Scientist: The target is a bacterial putative zinc ribbon domain-containing protein, or possibly one domain of it: MSKFCHSCGIPLDGQIAKEAVEDFCNYCVNEKNELKPRSEIQMGVAEWLKTINPSNTDGDFIKRADYYLKSMPAWAEE

The binder starts as this nanobody: QVQLVESGGGVVQPGRSLRLSCAASGFTSGTVAVGWYRQAPGKQRELVASIDYMFGAINYADSVKGRFTISRDNSKNTMYLQMNSLKPEDTAVYYCATLDREYHDFEYYWGQGTQVTVSS

Here is the predicted structure of the unmutated complex.
Amino acid sequence: MSKFCHSCGIPLDGQIAKEAVEDFCNYCVNEKNELKPRSEIQMGVAEWLKTINPSNTDGDFIKRADYYLKSMPAWAEE
Amino acid sequence: QVQLVESGGGVVQPGRSLRLSCAASGFTSGTVAVGWYRQAPGKQRELVASIDYMFGAINYADSVKGRFTISRDNSKNTMYLQMNSLKPEDTAVYYCATLDREYHDFEYYWGQGTQVTVSS
């Protein structure tokens, strides 16, 4: 199983994204290695989803990002 | 399936410029990053420049910082590498690649490569 960020799902390949703390990439943590607010990460995921769907201008990418994050270990509902 | 086609390689003198292009046939729902890699004879393939789609981060290898610029045009599904002040050590086959997240895994998809040769 390949290693990925438990917050945003980005692959931890050591080049595109690095593991700043165990299981979390350098983009999802602040300077103190604390997990950033979910709302900030959700905006990044929404922008990613929009980028890979450039022809879909009417998508609710914020809501799609919410569903995506619920599938991540850090944000799974308990 | 993503298909990647590089163009713009060639033979140039040191100090000159080249612009590489990578046309994608479309991104999958899992594409998280795009980038340029290169492989010189007898060396391992190395990352040259990348753009991450989630955070907009742009990464460069130390050896090309200040000389190379990665960019993209989402309306054309095209990525570019502007290579200025070329040096003989930049000689390599240059590959564009996508990093795609699959369900529990991730994959790189590679183009065929374009040769860049810098020599006097």
């Amino acid at each position: 199983m390949s290693k990925f960020c438990h917050s945003c799902g980005i692959p931890l390949d050591g080049q595109i994204a690095k593991e700043a703390v165990e299981d979390f990439c350098n983009y999802c943590v602040n300077e103190k290695n604390e997990l950033k607010p979910r709302s900030e990460i959700q905006m990044g995921v929404a922008e990613w989803l929009k980028t890979i769907n450039p022809s879909n201008t009417d998508g609710d990418f914020i809501k799609r990002a919410d569903y995506y994050l619920k599938s991540m270990p850090a944000w799974a509902e308990e | 399936q993503v298909q990647l086609v590089e163009s713009g390689g060639g033979v140039v003198q040191p100090g000159r410029s080249l612009r590489l292009s990578c046309a994608a046939s479309g991104f999958t729902s899992g594409t998280v990053a795009v980038g340029w890699y290169r492989q010189a004879p007898g060396k391992q393939r190395e990352l040259v420049a990348s753009i991450d789609y989630m955070f907009g981060a742009i990464n460069y290898a130390d050896s090309v910082k200040g000389r190379f610029t990665i960019s993209r045009d989402n309306s054309k599904n095209t990525m570019y590498l502007q290579m200025n002040s070329l040096k003989p050590e930049d000689t390599a086959v240059y590959y564009c690649a996508t990093l795609d997240r699959e369900y529990h895994d991730f994959e790189y998809y590679w183009g065929q490569g374009t040769q860049v040769t810098v020599s006097s």

Numbering runs sequentially along each chain, not by an antibody scheme. Where do they meet?

Colleague: The target offers loop residues such as Cys8, Ile10, Pro11 and Ile16, and helical ones such as Tyr27, Trp48, Ile52 and Tyr68. The binder's CDR1 and CDR2 cover this largely hydrophobic surface, while CDR3 adds packing and hydrogen bonds. All structures and effects here come from computation, not experiment. Each step mutates the reference, meaning the best design so far.

Scientist: What comes of F27I and S29F in CDR1, with L99M in CDR3?

Colleague: Predicted affinity decreases. In the reference, binder Phe27 rests on target Ile52, Leu99 lies against target Pro11 and Ile16, and Ser29 only grazes the surface. The variant cannot be placed reliably, so its contacts offer no explanation.

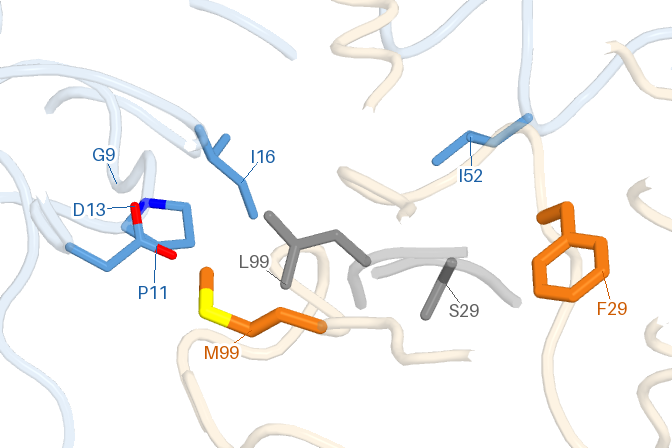
L99M and S29F near target Pro11, Ile16 and Ile52, with old side chains gray, new ones orange and target residues blue. Only one of the repeated predictions is pictured each time, with dashes for its possible hydrogen bonds; a bond that most other predictions lack is treated as absent in the text.

Scientist: And D105R alone, in CDR3?

Colleague: That decreases predicted affinity. Binder Asp105 hydrogen-bonds to target Ser2. Arginine is longer and oppositely charged, so it may fit poorly there, though its binding geometry is uncertain.

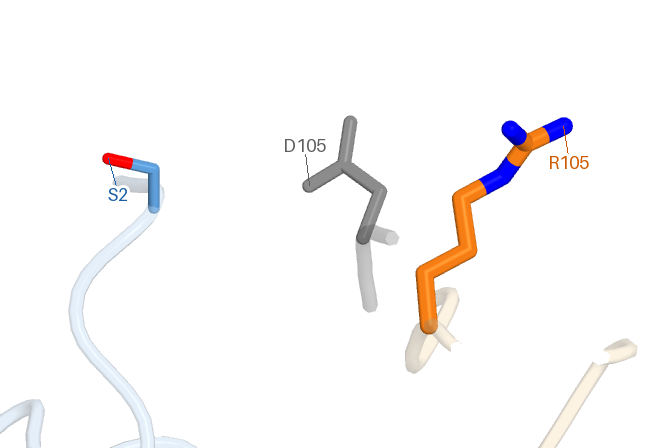
D105R beside target Ser2.

Scientist: How about Y53F in CDR2, with F106D and Y108H in CDR3?

Colleague: Predicted affinity increases, and this becomes the reference. Binder Phe53 keeps the tyrosine's contacts with target Trp48 and Thr51 and adds Ile52, a nonpolar partner for a ring without a hydroxyl. The CDR3 mutations give up packing on target Ser2 and Pro11 and a hydrogen bond to Asp13. Elsewhere, binder Asn59 gains a bond to the target's backbone and binder Arg101 loses one. This step alone cannot assign the credit.

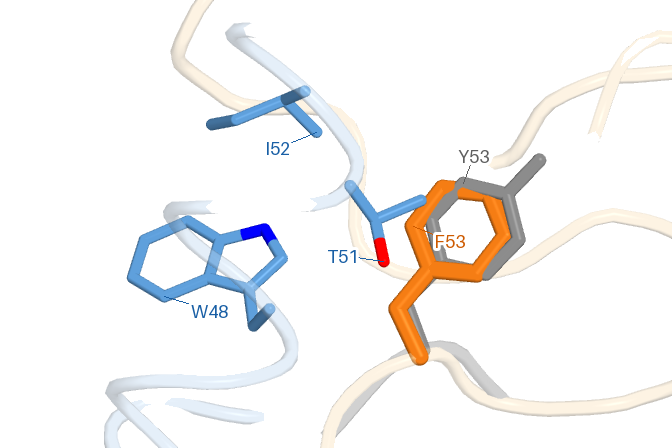
Y53F against target Trp48, Thr51 and Ile52.

Scientist: What about D52S in CDR2, with D100Y and R101F in CDR3?

Colleague: Predicted affinity decreases sharply, and no dependable complex emerges. Binder Asp52 touches target Ile10, while Asp100 is marginal. Binder Arg101 packs against target Pro11, Trp48 and Tyr68 and hydrogen-bonds to that tyrosine. Phenylalanine cannot supply this bond, which may be part of the cost.

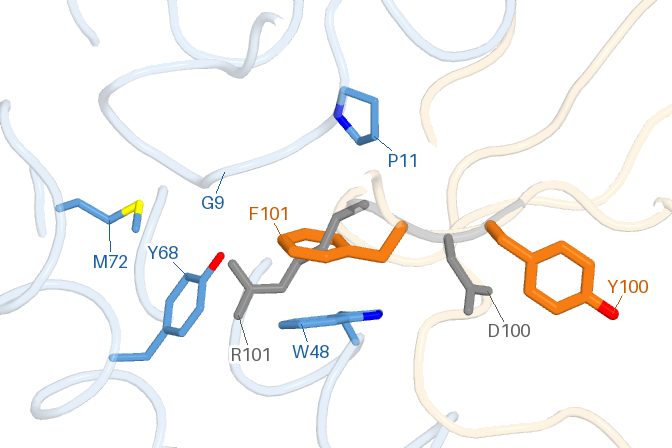
R101F and D100Y near target Pro11, Trp48 and Tyr68.

Scientist: Suppose A57F in CDR2 comes with R101Y and E102H.

Colleague: There is a large decrease in predicted affinity. Binder Ala57 sits against target Tyr27, where a ring might not fit, and binder Glu102 only brushes target Ser2. Losing the arginine is another suspect, but the variant's placement is too uncertain to decide.

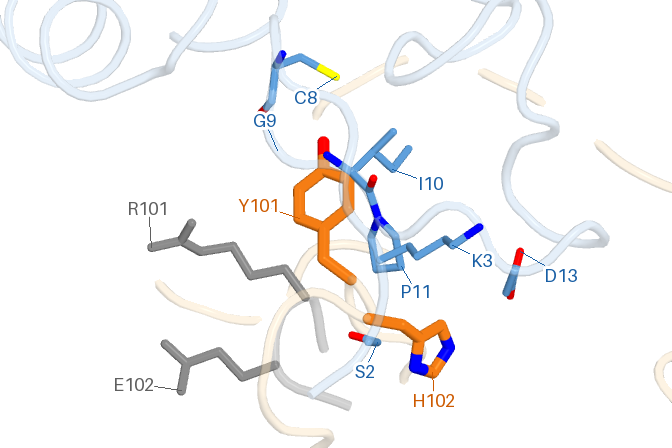
R101Y and E102H, overlaid on the reference pose, near target Ser2, Gly9 and Pro11.

Scientist: And T31W in CDR1, with R101S and H104I in CDR3?

Colleague: Again predicted affinity decreases steeply, without a trustworthy pose. Binder Thr31 bonds through its backbone to target Trp48, and binder His104 scarcely reaches target Met1. Replacing Arg101 is common to these three steps, which suggests it matters, although none isolates it.

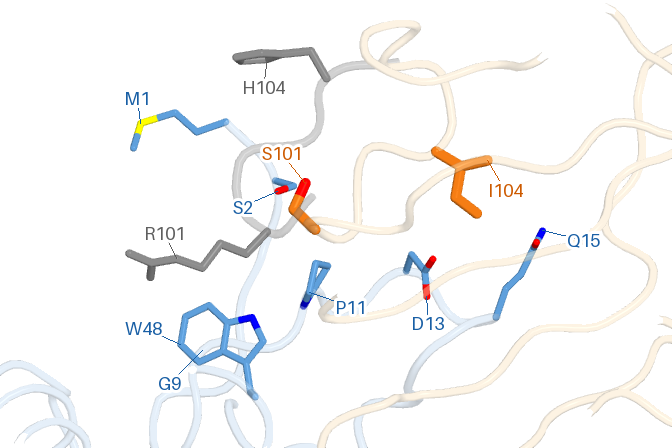
R101S and H104I, overlaid on the reference pose, near target Met1, Pro11 and Trp48.

Scientist: What does N59L do in CDR2?

Colleague: Predicted affinity is essentially unchanged, so the reference keeps Asn59. Its hydrogen bonds to target Tyr27 and the backbone of Gln15 and Ile16 give way to leucine packing on Ile16. Binder Ser50 picks up a bond to the target's Gln15 backbone, so gains may offset losses.

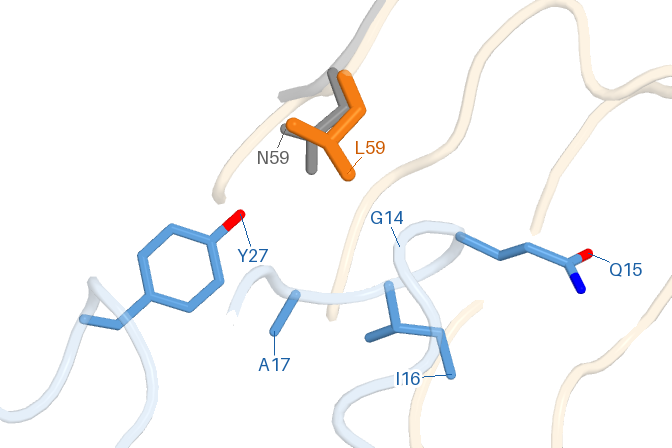
N59L beside target Gln15, Ile16 and Tyr27.

Scientist: Take A33K in CDR1, with F55L and A57S in CDR2.

Colleague: Together they greatly decrease predicted affinity. Binder Ala33 touches target Ile16, Phe55 covers target Cys8 and Tyr27, and Ala57 meets that same tyrosine. Adding charge and polarity while removing a ring plausibly spoils this nonpolar fit, though there is no reliable structure to show it.

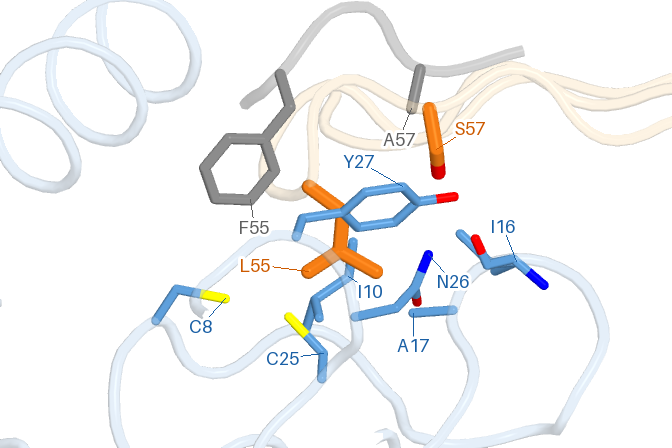
F55L and A57S, overlaid on the reference pose, near target Cys8 and Tyr27.

Scientist: What happens with D52W, F55Y and L99V?

Colleague: Predicted affinity decreases heavily. The original residues contact target Ile10, the Cys8 and Tyr27 pair, and Ile16, respectively. Three packing positions change at once and the variant has no settled pose, so the cause stays open.

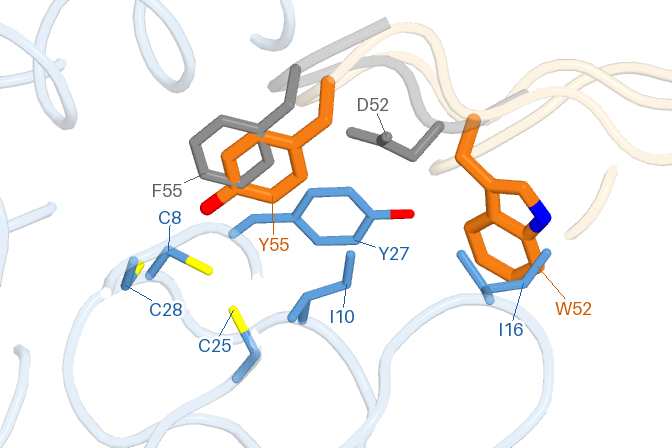
F55Y and D52W near target Cys8, Ile10 and Tyr27.

Scientist: How do T31H and A33G in CDR1 fare, with N59D in CDR2?

Colleague: They decrease predicted affinity. Binder His31 keeps the backbone hydrogen bond to target Trp48, but Gly33 has no methyl group to offer target Ile16. Binder Asp59 loses the asparagine's bonds to target Gln15, Ile16 and Tyr27 and, unlike leucine, supplies no packing in exchange. Either loss could contribute, and a few new contacts elsewhere apparently do not compensate.

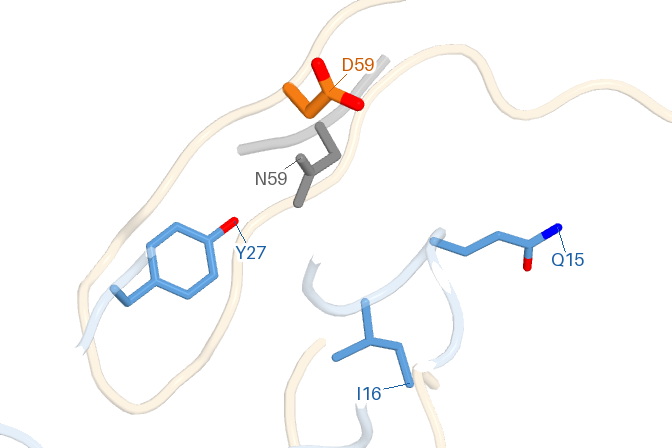
N59D beside target Gln15, Ile16 and Tyr27.

Scientist: And V32I in CDR1, with D52L and D106F?

Colleague: This set increases predicted affinity and is carried forward. Binder Ile32 retains the contacts with target Pro11 and Trp48. Binder Leu52 reaches target Tyr27 as well as Ile10, and the restored Phe106 meets target Ser2, Phe4 and Pro11, where aspartate had no lasting partner. Binder Met54 also gains target Ile10, Val45 and Tyr68. Swapping two carboxylates for hydrophobic groups probably suits this surface, but the contributions are not separated.

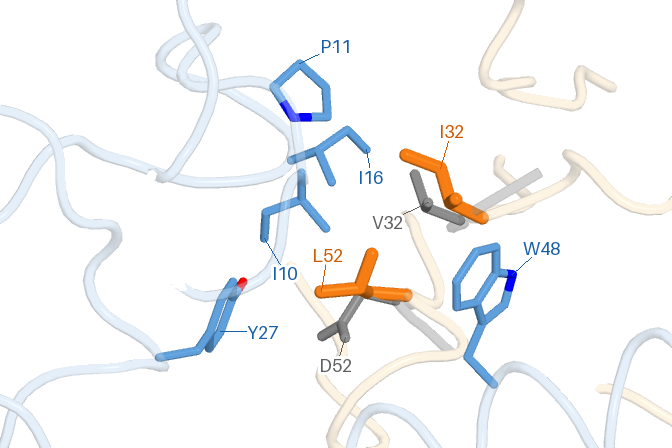
V32I and D52L near target Ile10, Pro11, Tyr27 and Trp48.

Scientist: What follows from T31F, F53Y and F55Y?

Colleague: A large decrease in predicted affinity. The backbone bond from binder position 31 to target Trp48 survives. However, binder Tyr53 loses its contact with that tryptophan, and binder Tyr55 keeps target Cys8, Tyr27 and Gly44 but no longer reaches Cys28 and Ile41. The two added hydroxyls may be hard to accommodate against these mostly nonpolar helices, though the larger residue at 31 could share the blame.

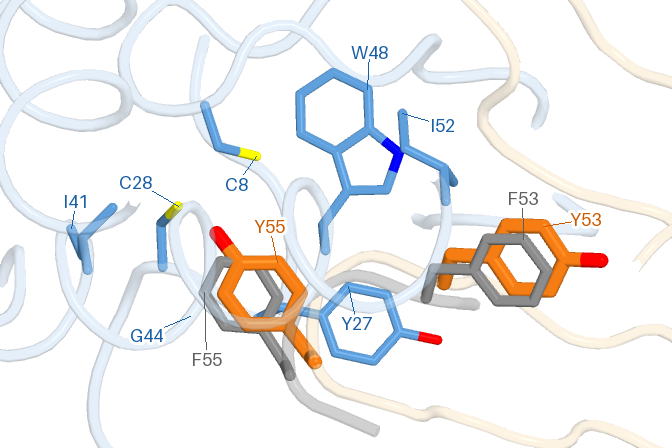
F55Y and F53Y near target Cys8, Tyr27, Trp48 and Ile52.

Scientist: And F53Y by itself?

Colleague: Predicted affinity decreases, though less than with all three mutations. Both rings touch target Trp48, Thr51 and Ile52, so the contacts alone do not explain it. One possibility is that the hydroxyl pays for leaving water without finding a hydrogen-bond partner. The result isolates a preference for phenylalanine here and suggests that Y53F helps in its earlier combination.

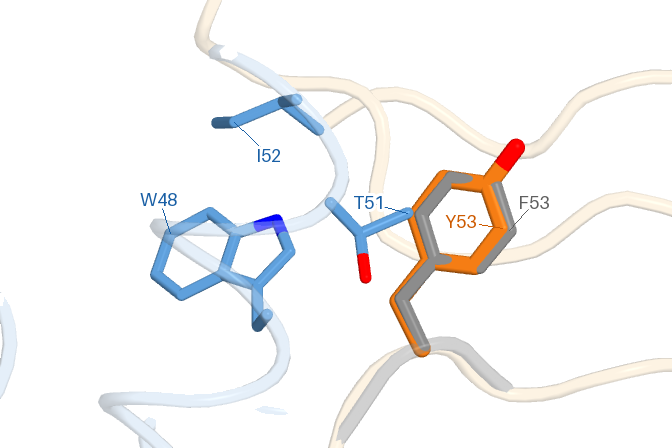
F53Y against target Trp48, Thr51 and Ile52.

Scientist: What is the effect of L52G?

Colleague: It decreases predicted affinity sharply. Binder Leu52 lies against target Ile10 and Tyr27, whereas glycine holds no lasting contact. Its neighbors lose ground too: binder Met54 parts from target Ile10 and Val45, and binder Phe55 from target Ile41. Removing the side chain probably leaves a gap and may loosen CDR2.

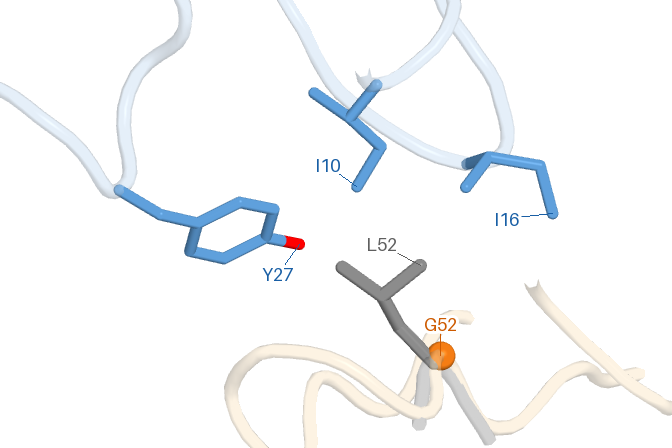
L52G near target Ile10, Ile16 and Tyr27.

Scientist: Consider S50D, F53I and M54Y, all in CDR2.

Colleague: Here predicted affinity decreases greatly. Binder Ser50 just skims target Ile16, Phe53 covers target Trp48, Thr51 and Ile52, and binder Met54 nestles among target Cys8, Ile10, Val45, Trp48 and Tyr68. A new charge, a lost ring and a rigid replacement for flexible methionine could each hurt. The modelled complex is too uncertain to distinguish them.

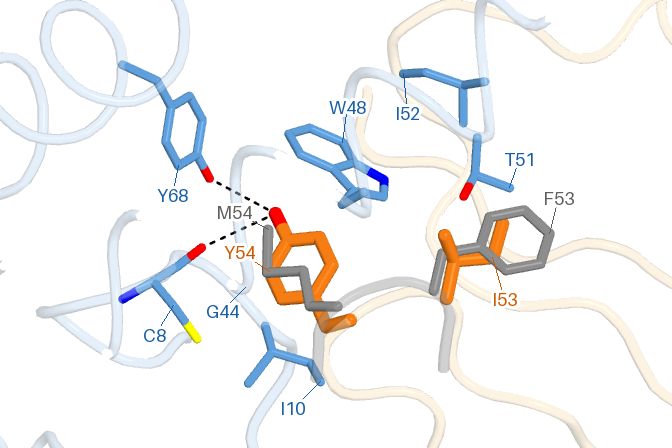
M54Y and F53I near target Cys8, Ile10, Trp48 and Ile52.

Scientist: How does L52V compare?

Colleague: Predicted affinity increases, and valine joins the reference. Binder Val52 keeps target Tyr27 and gives up Ile10. Binder Ile32 now touches that isoleucine, while binder Ala33 and framework Leu47 gain target Ile16. Binder Met54 and Phe55 shed some contacts, so this is a redistribution of packing. The shorter, still hydrophobic side chain may let the surrounding residues settle more comfortably.

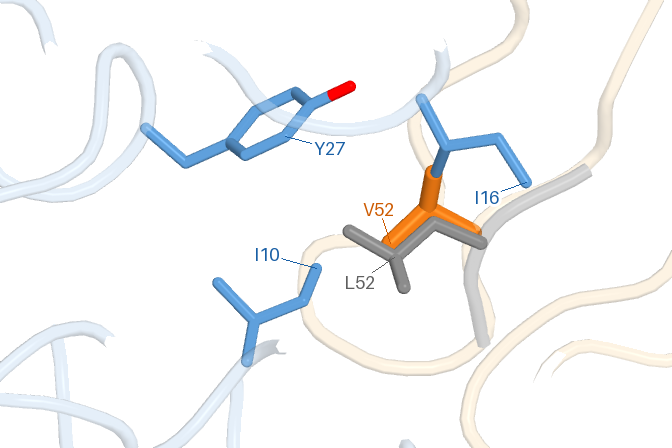
L52V near target Ile10, Ile16 and Tyr27.

Scientist: What about V52L and M54F, with D105G in CDR3?

Colleague: That combination strongly decreases predicted affinity. Binder Leu52 adds target Ile10 and Ile16, and binder Phe54 adds target Ile10 to the methionine's partners, so extra contacts need not mean a better fit. Meanwhile, glycine removes the salt bridge that binder Asp105 makes with target Lys3 in this reference. Leucine is already predicted to trail valine, and the lost charge pair or the stiffer ring may account for the rest.

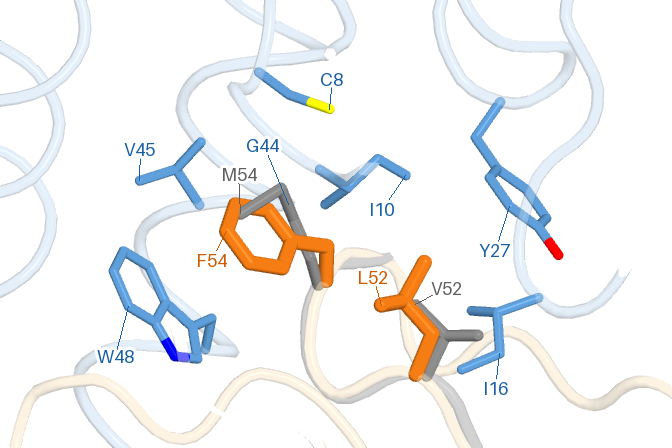
M54F and V52L near target Cys8, Ile10, Tyr27 and Trp48.

Scientist: And V52W?

Colleague: Predicted affinity decreases by a wide margin. Binder Trp52 leaves target Tyr27 for Ile10, Pro11 and Ile16. Binder Ile32 loses target Ile10, and binder Ala33 and Leu99 lose target Ile16. The bulky indole seems to displace its own neighbors, and new hydrogen bonds from binder Asn59 and Asp105 do not make up for that.

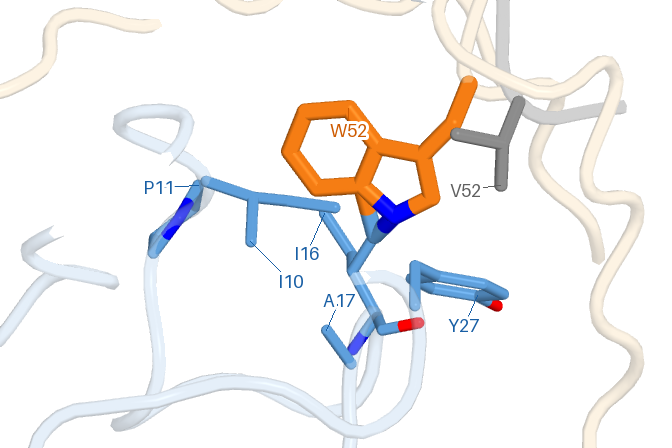
V52W near target Ile10, Pro11, Ile16 and Tyr27.

Scientist: Which design comes out best overall?

Colleague: The reference established by L52V, with a confidently modelled interface and a large increase in predicted affinity over the start. Its net mutations are V32I, D52V, Y53F and Y108H, since position 106 returns to phenylalanine. Y108H travels along without evidence of a benefit of its own. The sequence is: QVQLVESGGGVVQPGRSLRLSCAASGFTSGTIAVGWYRQAPGKQRELVASIVFMFGAINYADSVKGRFTISRDNSKNTMYLQMNSLKPEDTAVYYCATLDREYHDFEHYWGQGTQVTVSS

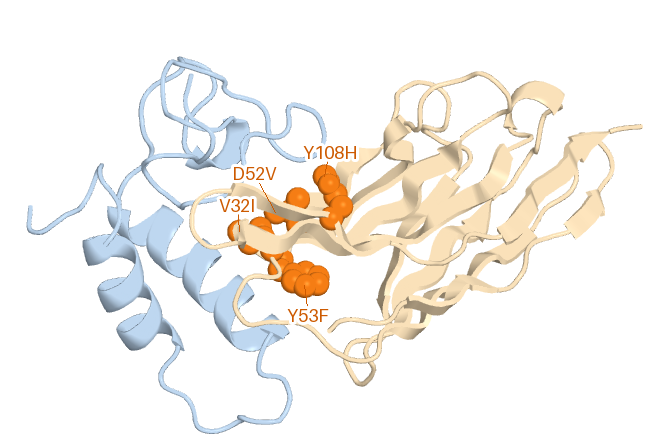
The whole final complex, with the target pale blue, the binder pale orange and the side chains that differ from the start as orange spheres.

Scientist: So what does this target want from a binder?

Colleague: The predictions favor a closely fitted hydrophobic CDR2. The clearest preferences are a compact nonpolar residue at binder position 52, valine against target Tyr27, and phenylalanine over tyrosine at binder position 53, against target Trp48 and Ile52. Flexible Met54 and aromatic Phe55 complete the binder's patch around target Cys8, although their evidence comes only from combined mutations. Binder Ile32, Ala33, Leu99 and Phe106 extend the nonpolar cover over the target loop bearing Ile10, Pro11 and Ile16.

Around that core, the predictions favor keeping binder Arg101, which hydrogen-bonds to target Tyr68 and the Gly9 backbone, and binder Asp105, which pairs with target Lys3. Binder position 59 accepts either asparagine's hydrogen bonds or leucine's packing. They argue against glycine or tryptophan at binder position 52, a hydroxyl on the ring at 53 and arginine at 105, and more tentatively against replacing Arg101 or bringing charge into the hydrophobic patch.